An aspartate stands out from an alanine-rich helix near the start of our target, a negative charge on an otherwise small-featured, rather greasy surface. The target is an NlpC/P60 domain-containing protein from Novosphingobium guangzhouense, and our binder is a nanobody. Every structure and outcome you will meet comes from computer prediction, and none from measurement.

Here is the target: MTAPMTGADLAAAALGLLGTPFRLHGREPGIALDCVGVIEAAFVRAGRAVHLANGYPLRNRAVPDDWLDPARLGMEVVDDALAPGDLLMVRPSPCQLHLALVVCPASVVHAHAGLRRVVRGTLPPEWPRLRHWRIISNPGN

And here is the starting nanobody: EVQLVESGGGLVQAGESLRLSCAASGSSISGYVVGWYRQPPGKQREGVAAINDLGDTVYAESVKGRFAISKANAKNTVYLQMNSLRPEDTAVYYCKVAGDGKQYWGQGTQVTVSS

Co-folded model of the target and the binder:
Amino acid sequence: MTAPMTGADLAAAALGLLGTPFRLHGREPGIALDCVGVIEAAFVRAGRAVHLANGYPLRNRAVPDDWLDPARLGMEVVDDALAPGDLLMVRPSPCQLHLALVVCPASVVHAHAGLRRVVRGTLPPEWPRLRHWRIISNPGN
Amino acid sequence: EVQLVESGGGLVQAGESLRLSCAASGSSISGYVVGWYRQPPGKQREGVAAINDLGDTVYAESVKGRFAISKANAKNTVYLQMNSLRPEDTAVYYCKVAGDGKQYWGQGTQVTVSS
Repeated sequence: MTAPMTGADLAAAALGLLGTPFRLHGREPGIALDCVGVIEAAFVRAGRAVHLANGYPLRNRAVPDDWLDPARLGMEVVDDALAPGDLLMVRPSPCQLHLALVVCPASVVHAHAGLRRVVRGTLPPEWPRLRHWRIISNPGN
Repeated sequence: EVQLVESGGGLVQAGESLRLSCAASGSSISGYVVGWYRQPPGKQREGVAAINDLGDTVYAESVKGRFAISKANAKNTVYLQMNSLRPEDTAVYYCKVAGDGKQYWGQGTQVTVSS
């Protein structure tokens, strides 16, 4: 039922968001985005309408079971090398969760609170990688 | 509504090049993400390359360095230059235009690479 999409589409869409100002809970691609908003906007630009919950706290010691279900995004859990369009959940600090989209093995696109904008860069290697998801190109059904 | 027509497929020998075209009509593609996909015989459709509205490109690892996606907004057309073709590149190639939560697909063009 889900419209076909590849990781390359998602990565290309995410690159189009570079420079967007960061704002907590931002969901407006031409105005401001947060890390969840970057993911949502990338999906919409790549041709799949998704809606991720507003106000869901990214400051959390535990990953809530139902916060971001990969099946709702048409993604599956993977544990192999990074590929374009992969979605990573990392933990920058004990009380913080963060999302980033892979554009190549060396770099991601994400909303950077410190730089106050969407950037392309590397994630600090000391941030634990909690989840690694990949788009299902032919999601069958 | 965007209508897409692929062309430029055919039969070639390994090591040769082909250039695919995807002509769009109905709306301008300048604000969209455009991608090339392929479906090898007996396999699932897979992504090959994508280009966004700013000209940034992303490639599948298997084609990186051999294929180049580009677009000509004035011609409302997207291209895929395929160099150093291999038999495993044999597939039906599709273009897709995507934006605003919607997608539009072409009918596909066959590329066959003989060894």

Numbering runs straight along each chain, with no antibody scheme. That aspartate is the target's D9, and the binder meets it with Y37 and K96. CDR2 lies along the same helix, while CDR3 reaches the target's V44 to G47. Each round makes swaps in the best binder so far, which we call the reference.

We begin with G31->D, A98->L and K102->G. In CDR1, G31 has no steady contact; in CDR3, A98 rests on the target's A46 and K102 grazes G47. The variant ranks worse. L98 now reaches D9 as well as A46, and the binder's E61 meets P105, but Y37 loses its hold on D9. Leucine may crowd the aspartate, though we cannot separate it from the other swaps.

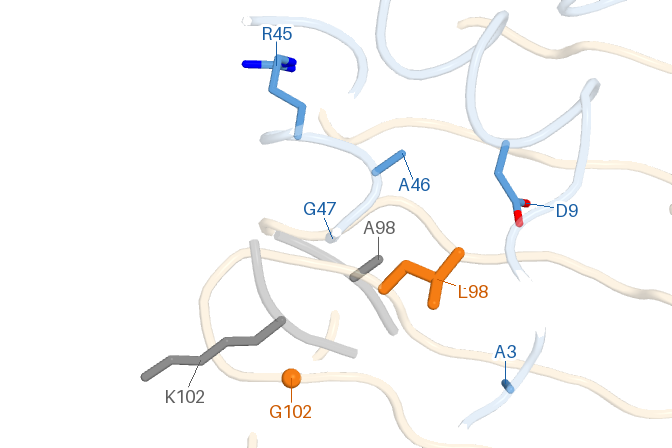
A98->L and K102->G near the target's D9, A46 and G47, with old side chains in gray, new ones in orange and target residues in blue. These views use one predicted model apiece and draw its polar contacts as dashes; the text follows the consensus of the predictions, so the two can differ.

Next come N52->I, L54->D and Q103->D. In CDR2, N52 hydrogen-bonds to the backbone of the target's A12 and L54 leans on G16, while Q103 in CDR3 bonds to the backbone of P4 and G47. Predicted affinity falls sharply, and no reliable pose emerges. Neither isoleucine nor aspartate offers a side-chain hydrogen-bond donor, so losing the two amides is a plausible cause.

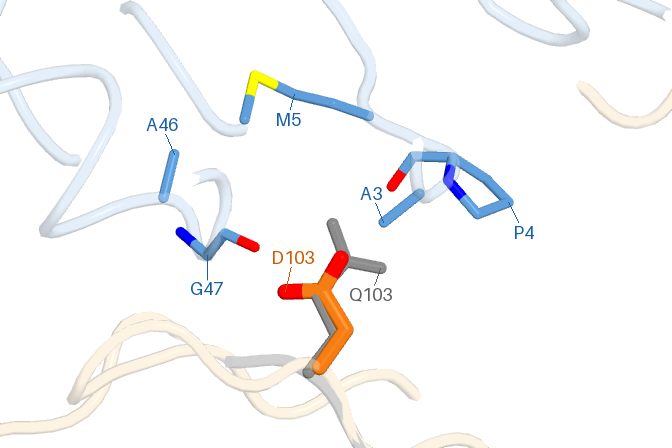
Q103->D, laid onto the earlier pose, beside the target's A3, P4, A46 and G47.

Round three combines G35->Y, D53->N and A98->G. G35 in CDR1 only brushes the target's D9, D53 in CDR2 forms a salt bridge with R45, and A98 sits on A46. This ranks far lower, with no trustworthy placement. We have added a ring where there may be little room, removed a charge and trimmed a packing methyl, and any of these could matter.

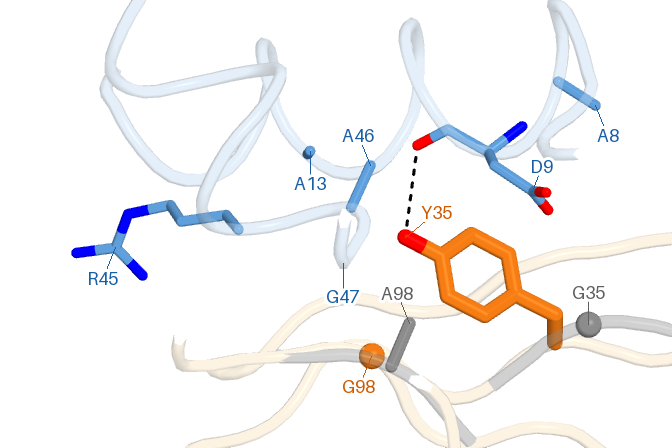
G35->Y and A98->G among the target's D9, A13, R45 and A46.

Now take V33->T alone, at a CDR1 position that packs against the target's A13. It ranks worse, and the pose becomes uncertain. Threonine is nearly valine's shape, with a hydroxyl in place of a methyl, so I infer that this spot prefers a nonpolar surface.

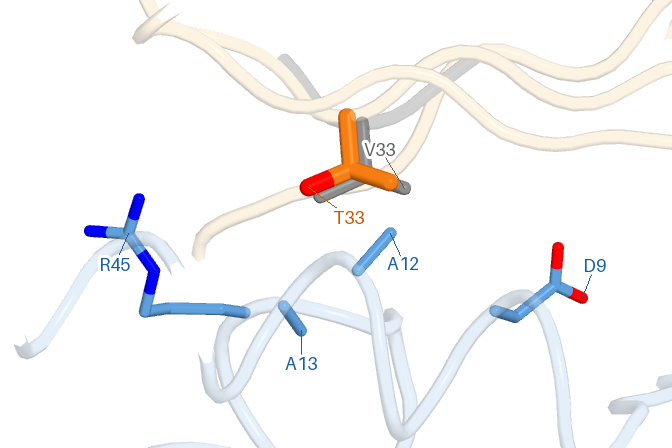
V33->T facing the target's D9, A12, A13 and R45.

G31->R puts a long, charged side chain at a CDR1 position with no lasting target contact. The ranking holds about level. Arginine finds no steady partner either, and we keep the starting reference.

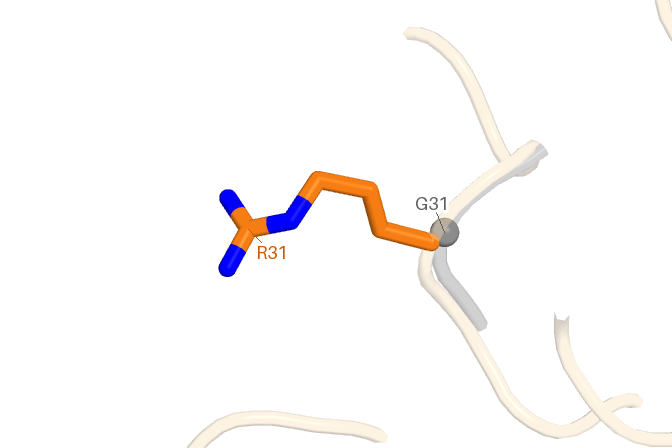
G31->R, with no target residue close enough to draw.

What about A50->N, in CDR2, where the alanine lies against the target's A8? Predicted affinity falls. The asparagine does gain a hydrogen bond to D9, but the binder's N52 stops packing on A12, V58 leaves P84 and Q44 leaves N138. A larger, polar group probably disturbs a close fit, at a cost the new bond does not repay.

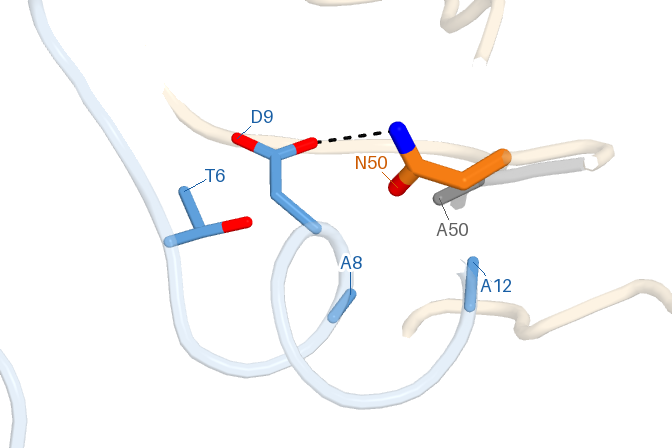
A50->N beside the target's T6, A8, D9 and A12.

With V34->M we change a CDR1 residue that makes no regular contact with the target. The design ranks about the same. Methionine also stays out of the interface, which may be why its extra length matters so little.

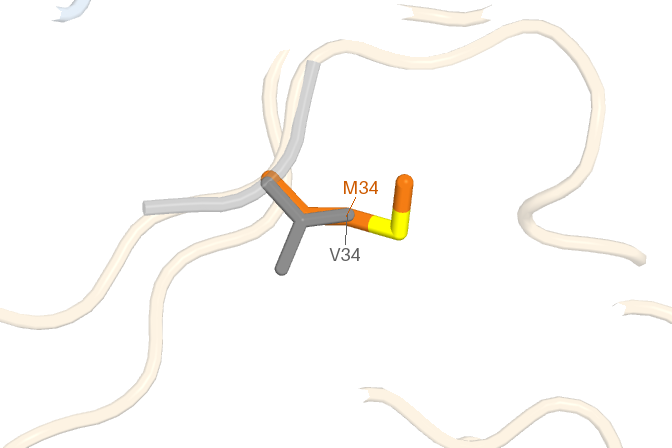
V34->M, with no target residue near enough to show.

L54->F replaces the CDR2 leucine that leans on the target's G16. Predicted affinity is essentially unchanged. The ring covers the same glycine, while the neighboring D53 loses its salt bridge to the target's R45. This edge seems to have room, and that bridge may be dispensable.

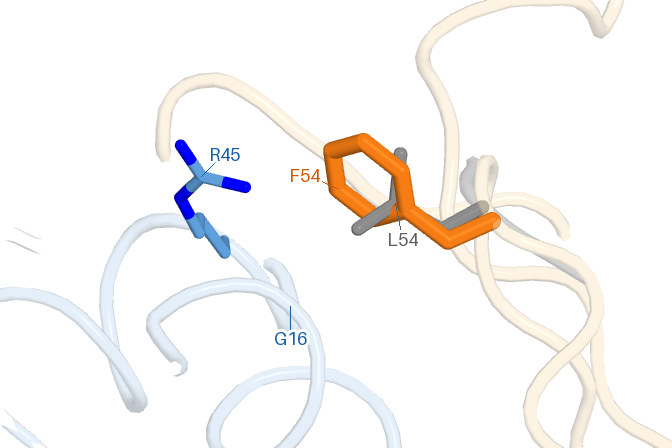
L54->F near the target's G16 and R45.

Round nine takes the starting design and applies V33->Y, L54->F and K102->V, whose original residues touch the target's A13, G16 and, lightly, G47. The result ranks much worse and has no dependable pose. Since F54 alone is tolerated, suspicion shifts to the other two. Tyrosine may simply be too large for valine's place against the helix.

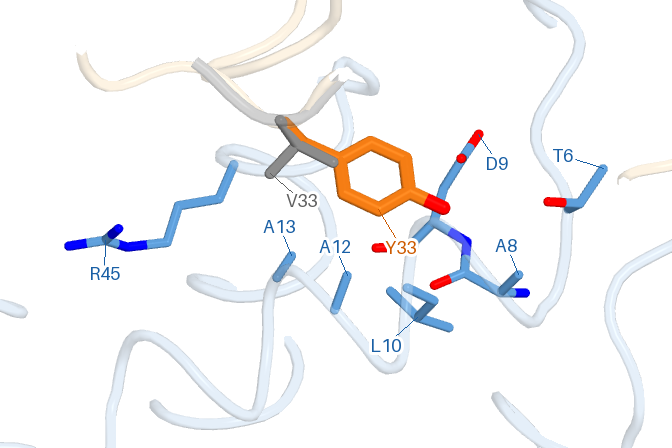
V33->Y, laid onto the earlier pose, against the target's D9, A12, A13 and R45.

Then we try G31->R, V34->A and G99->T. The two CDR1 residues lack steady contacts, and G99 in CDR3 skims the target's V44, R45 and G47. Predicted affinity rises, and this becomes the reference. R31 and A34 remain off the target and T99 only skims V44 and R45, but the binder's K96 gains a hydrogen bond to the backbone of A46. Threonine might steady CDR3, yet the contacts explain little and no single swap can claim the gain.

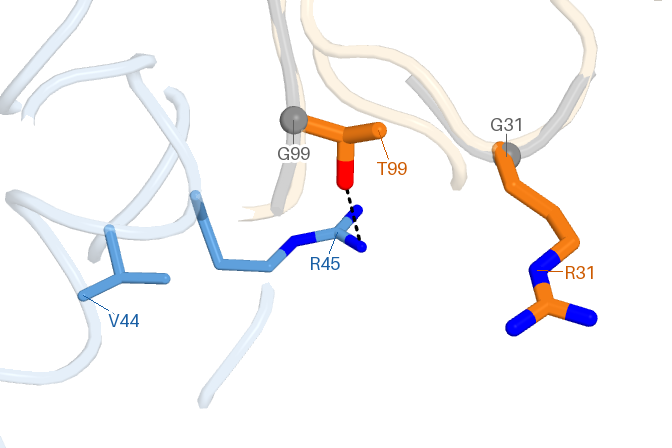
G99->T and G31->R, with the target's V44 and R45.

On that background we make N52->H, D56->E and Y59->E, all in CDR2. N52 bonds to the backbone of the target's A12, D56 lies on L15, and Y59 is just within reach of P84. The ranking drops steeply, and the binder cannot be placed with confidence. Histidine may not reproduce asparagine's bonding geometry, although the two glutamates could also be responsible.

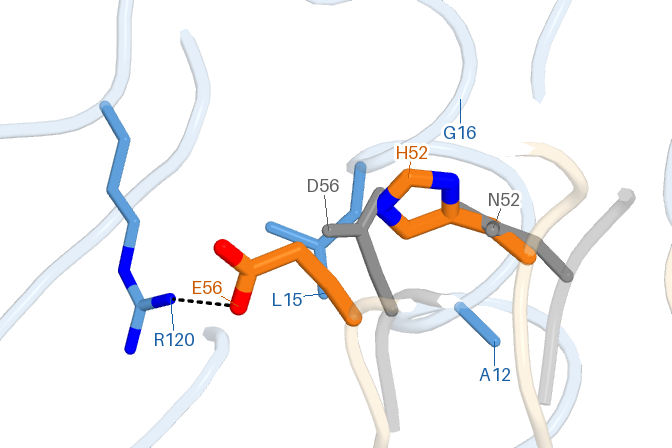
N52->H and D56->E near the target's A12, L15, G16 and R120.

K96->G removes a side chain at the base of CDR3, one that forms a salt bridge with the target's D9 and hydrogen-bonds to the backbone of P4 and A46. It ranks higher, and we carry it forward as the reference. Glycine makes no steady contact itself, but the binder's V33 now packs on D9, E61 on P105 and W105 on M1. Meanwhile D53 loses its bridge to R45, and Q103 its bond to P4. Perhaps the lysine's bulk, or the cost of burying its charge, outweighs its bonds, and the surfaces settle together better without it.

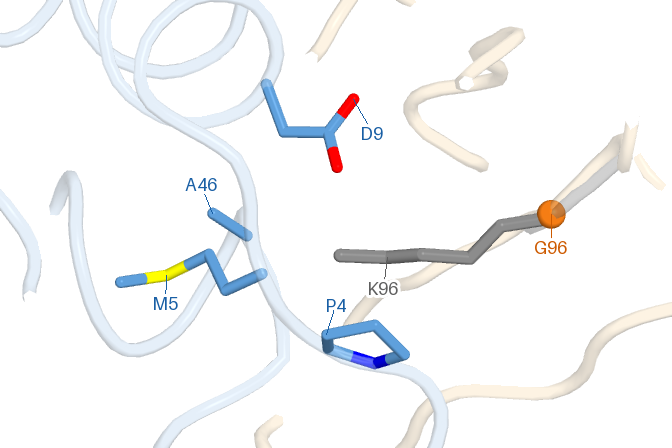
K96->G beside the target's P4, M5, D9 and A46.

Now consider I51->R, at a CDR2 position that hardly reaches the target's A12. It ranks level with the reference, which stays. Arginine is just as marginal a contact, so its charge probably has little to engage.

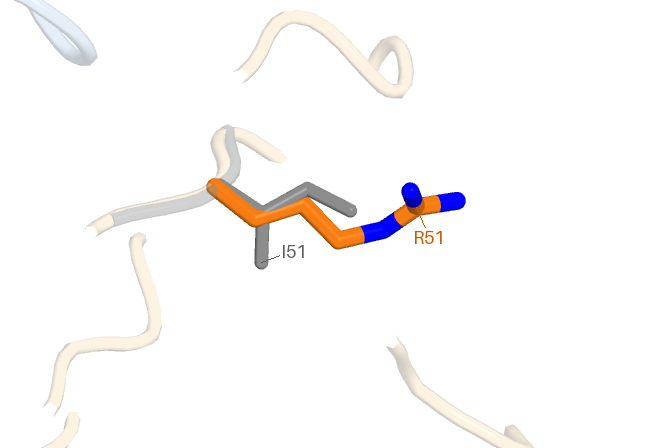
I51->R, with no target residue close enough to appear.

V33->F, V58->L and G101->Y arrive together. V33 lies on the target's D9 and A13, V58 in CDR2 nestles among A8, A11, A12 and P84, and G101 in CDR3 bonds backbone to backbone with V44. Predicted affinity falls a long way, leaving no credible pose. Each swap enlarges a residue already close to the target, so crowding is a reasonable guess, though we cannot say where.

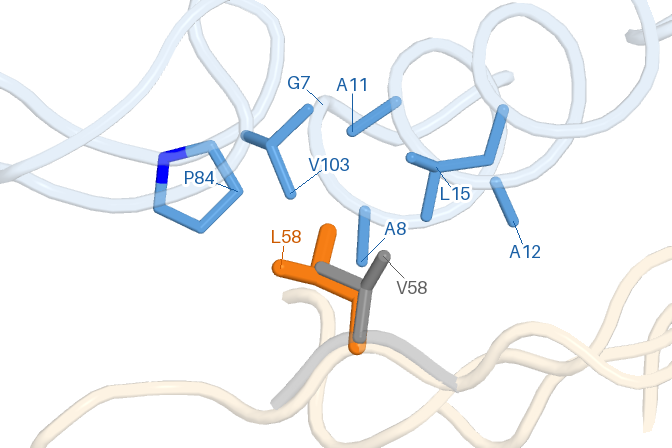
V58->L, laid onto the earlier pose, among the target's A8, A11, A12, L15 and P84.

We turn to Y59->K, G101->L and K102->F. Y59 and K102 lightly touch the target's P84 and G47, respectively, and G101 holds its backbone bond to V44. This variant ranks far worse, again without a convincing pose. Glycine allows backbone angles that larger residues resist, and the CDR3 turn may need them, but position 101 is never changed alone.

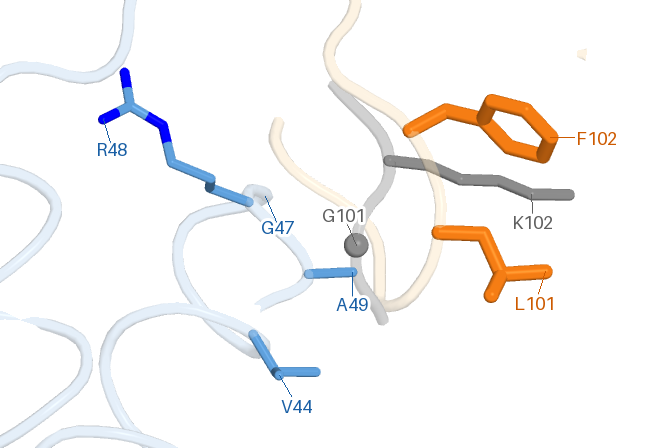
G101->L and K102->F, laid onto the earlier pose, near the target's V44, G47, R48 and A49.

The best design overall is therefore the one from round twelve, carrying G31->R, V34->A, G99->T and K96->G. It ranks far better than the start, with a moderately confident predicted interface.

Its sequence is: EVQLVESGGGLVQAGESLRLSCAASGSSISRYVAGWYRQPPGKQREGVAAINDLGDTVYAESVKGRFAISKANAKNTVYLQMNSLRPEDTAVYYCGVATDGKQYWGQGTQVTVSS

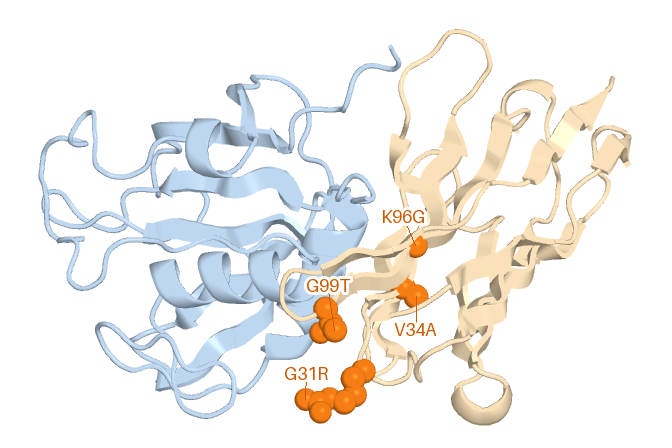
The final complex, with the target in pale blue, the binder in pale orange and the side chains that differ from the start as orange spheres.

So what does this target want? The predictions favor compact, nonpolar side chains against its alanine-rich helix: the binder's V33 on D9 and A13, A50 on A8, and V58 across A8, A11, A12 and P84. They favor keeping polar groups that meet its backbone, with N52 bonding to A12, Q103 to A46, and the main chain of D100 and G101 to V44. The binder's A98 rests on A46, and its framework Y37 and W105 cover the target's N-terminal stretch around P4.

At binder position 96, the predictions prefer glycine to lysine, even at the price of a salt bridge. They argue against polar replacements at 33 and 50 and, less firmly because those swaps come in groups, against extra bulk at 33, 35, 58, 98 and 101. Above all, they suggest that a bond to the conspicuous D9 is not worth disturbing the close fit around it.